Side-chain replacements in a minibinder against coronafacic acid synthetase

The target was coronafacic acid synthetase from Streptosporangiales, or possibly one domain of it.

Target sequence: MRDDADRGGTTTGRDEAKTTRVAGEGLASTADLGAARRSRASFYADPAAWLVVDAIERALDGAGERVLAARAETGVLAVSAHATRHTMRSIARQAAAGRVSPLRFAGASPGSLAGLPCIVLGLRGPSLLLGMAPETARTAALAVVSNWLATRQCRYVAVAEHTVAGTVHTVRGRILGARETLVPSPGGL

Starting binder sequence: DDPDIVKAYHMFINDRSKERVEKRADQLIKVFEDNDYSLVDRYDFYETFKGIFLPIIVFKLKFLKDQ

Here is the predicted structure of the unmutated complex.
């Protein structure tokens, strides 16, 4: 919010908190969430988590080799009010049929939307899910990203925003970093 | 009555000790509190899934500011 990059040629006294820059973007969408599932035998995850993996993978590809070489220094922030509701509904149907299957799978945990990309894509930074709609999460999401970058918990953050419109699920992935790690200051003009 | 309450957040932290997980959690709580969220409850689960350490922390937060 104080990211007013107006520099009159002086850097003193201003909190020049590093602005984030988008290094890459990716989009994944499906009208049939159940079809997003990849493997059931090795790691059981909600299909929304797989959609997040797809979007982040595409964003990483778009960000280029410098970012791809820094997977170990890349965190994941997922934003989804829907989260693992698909898996939760499946468990609820099983319970109603007299089969008790509480949330004992890590894949039913909403955090798995951020965790699965870490496992599958080799991203070793911090991970978090904000159980909020993207439009209401903007301020909190930016605060988390800014903190992770400023405290050097990671060099990049893959941010995935999951939205639902009817049966259509969309994840918008972006790779964010501090301006000095991605591009020489764009305001170097 | 839930417009300002119940944001459950999960965090996978698998590259560090429980001590490191606690430090990350403390930093996150501070970030949320600095942005007008109050921590109502916290639930910690440490599970192993297929040999992978999966720390799960759920933060229940309440947004304190009215518009």
């Amino acid at each position: 919010m104080r990211d007013d990059a107006d520099r009159g040629g002086t850097t003193t006294g201003r909190d020049e908190a590093k602005t984030t820059r988008v290094a890459g973007e990716g989009l994944a969408s499906t009208a049939d969430l159940g079809a997003a599932r990849r493997s059931r035998a090795s790691f059981y995850a909600d299909p929304a988590a797989w959609l997040v993996v797809d979007a982040i993978e595409r964003a990483l590809d778009g960000a280029g080799e410098r970012v791809l070489a820094a997977r170990a220094e890349t965190g994941v922030l997922a934003v989804s009010a829907h989260a693992t509701r698909h898996t939760m509904r499946s468990i609820a149907r099983q319970a109603a049929a007299g089969r008790v299957s509480p949330l004992r799978f890590a894949g039913a945990s909403p955090g798995s939307l951020a965790g699965l990309p870490c496992i599958v894509l080799g991203l070793r930074g911090p991970s978090l899910l904000l159980g909020m709609a993207p439009e209401t999460a903007r301020t909190a999401a930016l605060a988390v990203v800014s903190n992770w970058l400023a405290t050097r918990q990671c060099r990049y953050v893959a941010v995935a925003e999951h939205t639902v419109a009817g049966t259509v699920h969309t994840v918008r992935g972006r790779i964010l970093g501090a301006r000095e790690t991605l591009v020489p200051s764009p305001g170097g003009l | 009555d839930d417009p300002d309450i119940v944001k459950a957040y999960h965090m996978f932290i698998n590259d560090r000790s429980k001590e490191r997980v606690e430090k990350r959690a403390d930093q996150l709580i501070k970030v949320f509190e600095d942005n007008d969220y109050s921590l109502v409850d916290r639930y910690d689960f440490y599970e192993t899934f297929k040999g992978i350490f999966l720390p799960i922390i759920v933060f229940k937060l309440k947004f304190l500011k009215d518009q």

The structures and binding effects described here, however plausible, were computed and not measured.

In the first step, the binder loop replacement F12H improved predicted binding. F12 had rested against target G111 and G115, with a backbone hydrogen bond to target S127. H12 instead lay against target P126 and hydrogen-bonded to the S127 backbone. Elsewhere, binder I13 gained contact with target C118, and binder L28 with target W148. Histidine keeps a flat ring but adds polar nitrogens, which may have suited a site beside exposed target backbone. This design became the reference, the best design so far and the basis for further replacements.

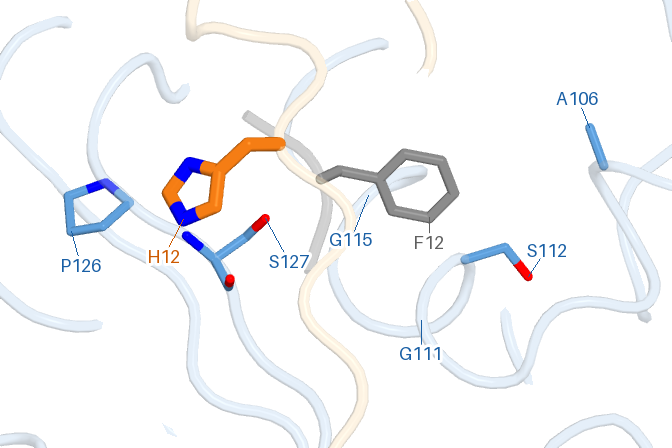
Binder F12H with target G111, G115, P126 and S127, showing the old side chain in gray, the new one in orange and target residues in blue. Throughout, dashed lines are the polar contacts of just the one model drawn; some don't hold up in repeat predictions, and the text doesn't count them.

The second step combined H10F, in the binder's first strand, with the reversion H12F, and predicted binding was reduced. H10 had only grazed target S127 and L128, whereas F10 packed against L128. The restored F12 barely reached S127 and lacked the histidine's hydrogen bond and its contact with target P126. A cost from the reversion would agree with the first step, although the two effects were not separated. The reference was kept.

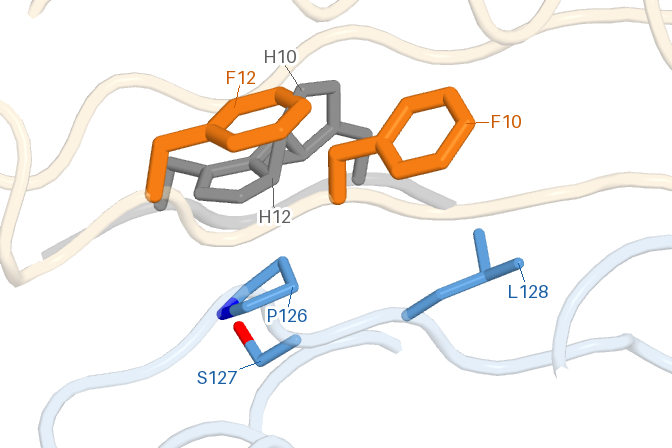
Binder H10F and H12F beside target P126, S127 and L128.

With R16E in a binder loop and Y37E in its second strand, the design was predicted to bind far worse, and no reliable bound arrangement emerged. In the reference, R16 lay near the like charge of target R124, while Y37 packed against target M132 and A140. Glutamate at position 16 could in principle have relieved repulsion, but at position 37 it put a charge where a ring had met nonpolar groups. The latter seemed the likelier cause, though neither replacement was tested alone, and both were dropped.

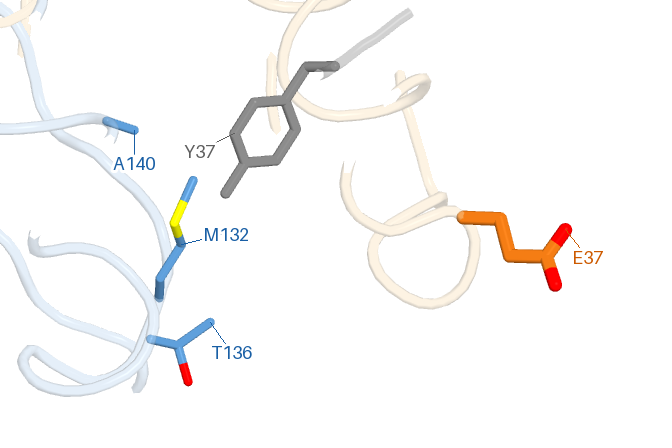
Binder Y37E, laid onto the earlier design's pose, with target M132, T136 and A140.

Next came M11A in the binder's first strand and R24M in its first helix, which greatly reduced predicted binding. M11 had contacted target G111 and S112 and made a backbone hydrogen bond to target S127, and R24 had hydrogen-bonded to target Q153. The variant could not be placed on the target with confidence. Alanine would leave the surface by G111 largely uncovered, and methionine cannot donate arginine's side-chain hydrogen bonds, so either loss may have mattered. Neither replacement was retained.

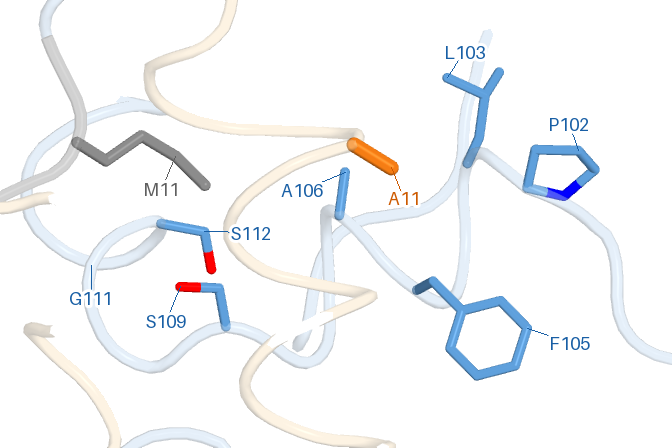
Binder M11A, superimposed on the earlier design's pose, with target A106, S109, G111 and S112.

The single binder replacement H10Y left predicted binding essentially unchanged. Tyrosine packed against target L128, which histidine had only brushed. Binder Y9 gained contact with target G111, and the backbone of binder M11 paired with that of target S127. However, M11 lost its packing against target G111 and S112, and binder N14 lost a hydrogen bond to the backbone of target L123. The gains and losses may have cancelled, and the reference stood.

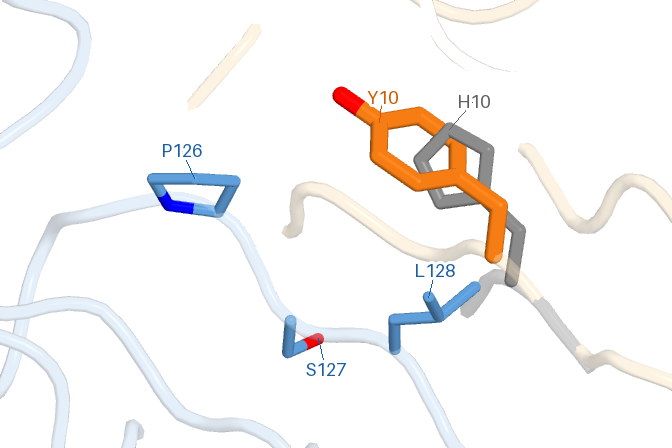
Binder H10Y next to target P126, S127 and L128.

When Y9F in the binder's first strand was paired with F32H in its first helix, the modelled interface deteriorated sharply, leaving no dependable bound structure. Y9 had packed against target P110 and L129 and shared a backbone hydrogen bond with L129. F32 had covered target L130 and V144. The more polar histidine may have been a poor partner for those two hydrophobic residues, but a role for the lost tyrosine hydroxyl could not be excluded. The pair was discarded.

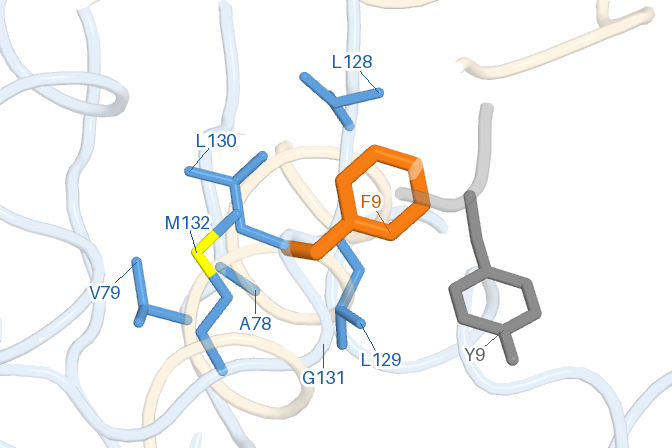
Binder Y9F, laid onto the earlier design's pose, with target L128, L129, L130, G131 and M132.

V31T, in the same binder helix, reduced predicted binding. Valine had touched target A143, V144 and N147, whereas threonine engaged only N147, through packing and a new hydrogen bond. The bond from binder Q27 to target Q153 also disappeared, as did packing by binder H12 and I13. Threonine is close to valine in shape but has a hydroxyl in place of a methyl, which suggested that nonpolar contact with the target helix was worth more here than the added hydrogen bond. V31 was kept.

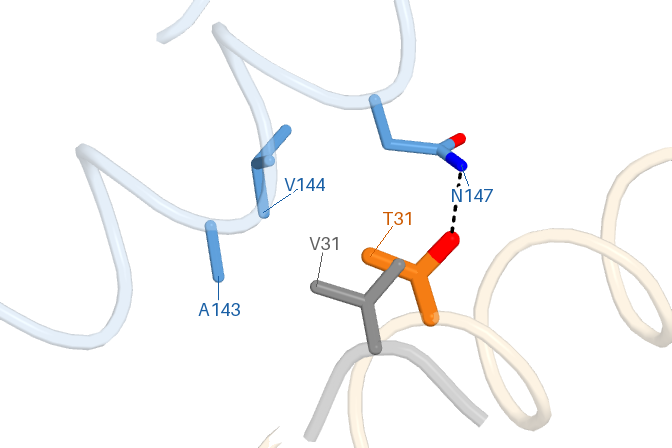
Binder V31T facing target A143, V144 and N147.

One helical turn away, the binder variant Q27S was predicted to bind far worse. Glutamine had hydrogen-bonded to target Q153, but serine made no consistent contact with the target. Binder L28 also lost target W148, and binder V31 lost target V144, although binder F32 and N35 picked up contacts farther along the helix. Serine was probably too short to reach a polar partner across the interface. The reference did not change.

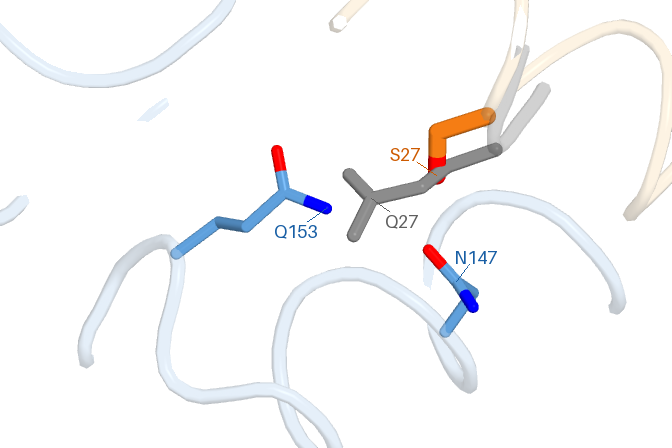
Binder Q27S with target N147 and Q153.

The ninth step joined A8L, in the binder's first strand, to V31T, and predicted binding was greatly reduced. The variant had no trustworthy position on the target. In the reference, A8 lightly touched the target stretch from L128 to G131, and V31 sat against target A143, V144 and N147. Because V31T alone had been less damaging, leucine appeared to add a penalty, perhaps by crowding the closely paired binder and target strands. Both replacements were set aside.

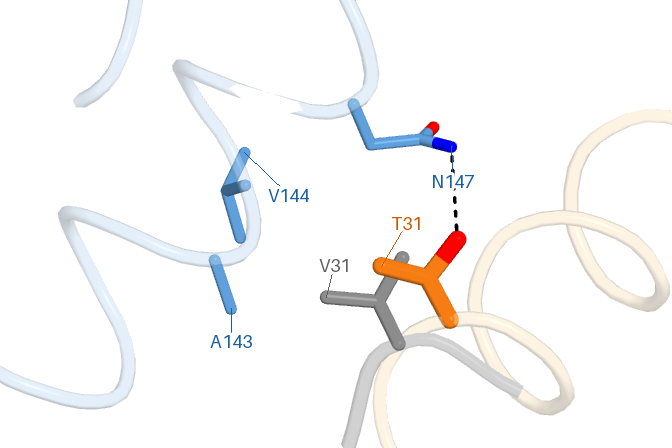
Binder V31T, from the variant also carrying A8L, with target A143, V144 and N147.

With the binder replacement V31I, the modelled interface deteriorated. Isoleucine met the same target residues as valine, A143, V144 and N147, so the local contacts did not explain the result. Farther away, some contacts formed, while binder H12, I13 and N14 lost their respective interactions with target P126, C118 and G125. The extra carbon may have shifted how the binder sat. Valine again stayed in place.

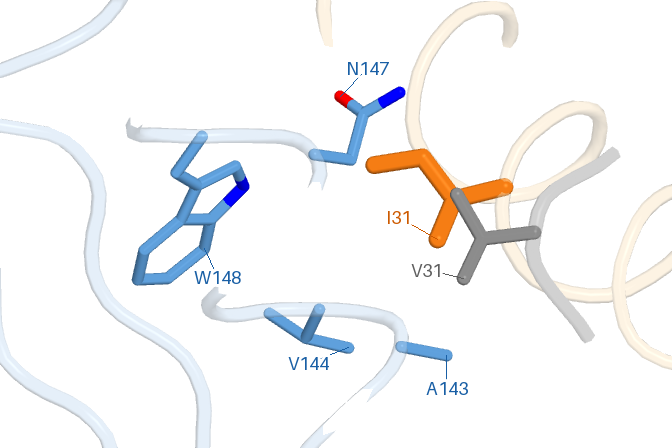
Binder V31I among target A143, V144, N147 and W148.

Introducing L28E and N35Q together in the binder's first helix reduced predicted binding by a wide margin. L28 had nestled among target L128, V144 and W148, and glutamate exchanged that packing for a hydrogen bond to W148. Binder position 35 made only glancing contact before and after. Placing a carboxylate in a hydrophobic patch is costly because it must shed water, making L28E the more plausible cause, though it was not isolated. The variant was not adopted.

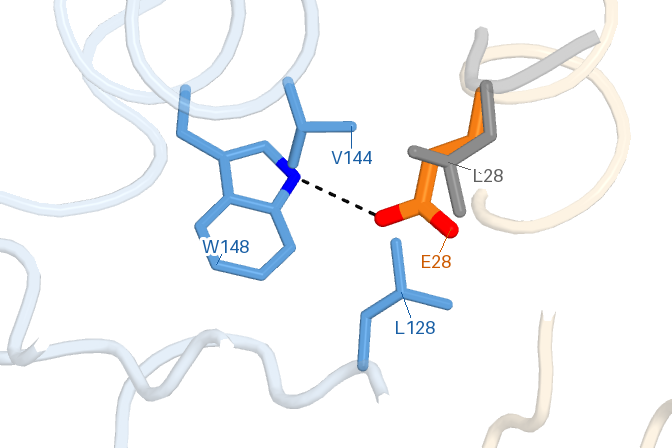
Binder L28E with target L128, V144 and W148.

After K7R in the binder's first strand and D34H in its first helix, predicted binding was about the same. Arginine preserved the hydrogen bond that lysine had made with target G131, which joined the two backbones and so required no particular side chain. Neither aspartate nor histidine at binder position 34 engaged the target consistently. The reference was retained.

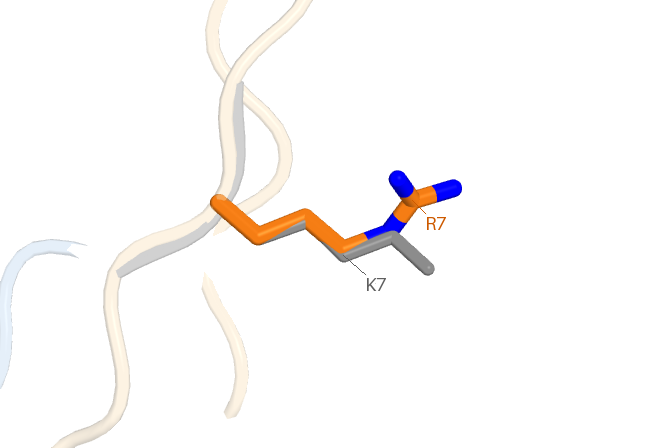
Binder K7R, with no target residue near enough to be drawn.

The binder carrying H10W was predicted to bind far worse. Where histidine had made little contact, tryptophan packed against target L128 and hydrogen-bonded to the backbone of target S127. Binder N35 gained contact with target A143, while binder L28 lost target W148. These changes did not account for so large a decline. The bulky double ring may have been harder to accommodate than tyrosine's single ring, and it was rejected.

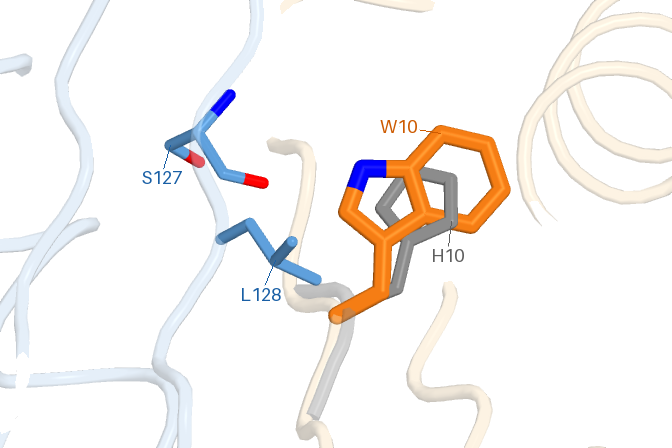
Binder H10W beside target S127 and L128.

H10E was then combined with N14E, in the loop after the binder's first strand, and predicted binding was improved. E10 packed against target L128. N14 had hydrogen-bonded to the backbone of target L123 and G125 and leaned on target R124; E14 gave up those bonds but kept the packing and formed a salt bridge with R124. Binder M11 now paired backbone to backbone with target S127, and binder Y9 and F49 reached target G111 and F43, respectively. Binder H12 lost target P126, and binder L28 lost target W148. The new charge pair was a reasonable explanation, particularly as L128 contact from position 10 had brought no gain before, but neither replacement could be credited alone. Both entered the new reference.

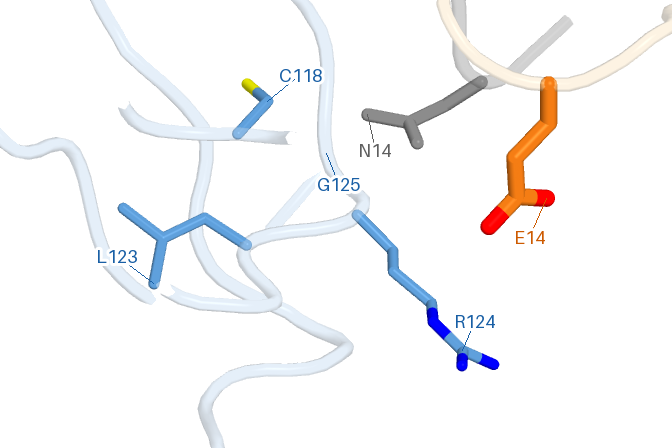
Binder N14E with target C118, L123, R124 and G125.

On that reference, Q27N in the binder's first helix and L54I in its third strand gave a design predicted to bind better. Asparagine hydrogen-bonded to target N147, whereas glutamine had bonded to target Q153. Binder position 54 made no lasting target contact with either side chain. Unlike serine, the shorter amide still reached a polar partner, which may have suited the seating of the helix, although an effect of L54I through the binder's own fold remained possible. Both replacements were carried forward.

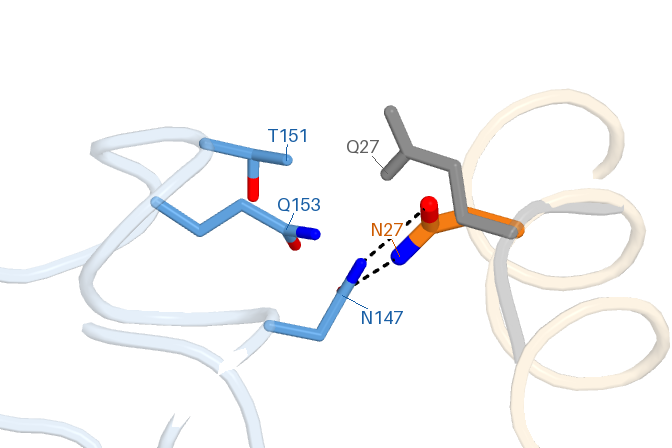
Binder Q27N near target N147, T151 and Q153.

This design, carrying H10E, F12H, N14E, Q27N and L54I, was the best overall. It was predicted to bind far better than the starting binder, and its interface was modelled with confidence.

Final binder sequence: DDPDIVKAYEMHIEDRSKERVEKRADNLIKVFEDNDYSLVDRYDFYETFKGIFIPIIVFKLKFLKDQ

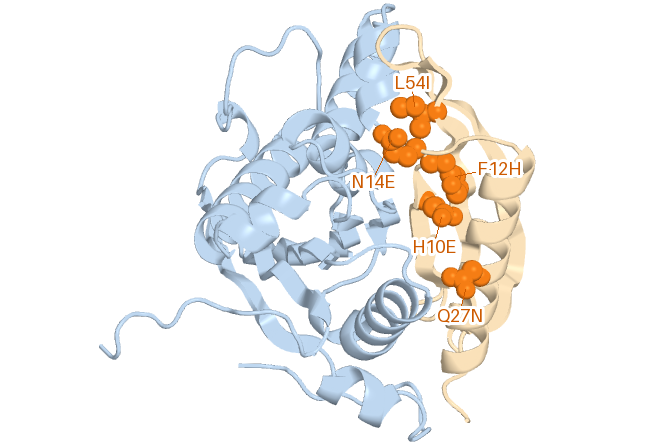
The whole final complex, with the target in pale blue, the binder in pale orange and side chains that differ from the start as orange spheres.

The predictions favored a binder strand whose backbone paired with the target, at binder positions 7, 9 and 11 opposite target G131, L129 and S127. Along this binder strand, lysine and arginine served equally at position 7, while the best design retained a small A8, with Y9 and M11 covering target P110 to S112. Histidine was preferred to phenylalanine at position 12. Glutamates at positions 10 and 14 were favored as a pair, with the latter facing the positive charge of target R124.

On the binder helix, the predictions favored hydrophobic L28, V31 and F32 against the target patch of L128, L130, A143 and V144, with valine preferred to both threonine and isoleucine. Binder position 27 appeared to need a polar side chain long enough to reach target N147 or Q153. Aromatic binder residues added further packing, Y37 against target M132 and F49 against target F43 and I119. The clearest choices to avoid were tryptophan at binder position 10 and serine at 27. Less directly, the paired replacements argued against enlarging A8, shortening M11, or putting polar or charged groups in place of L28, F32 and Y37.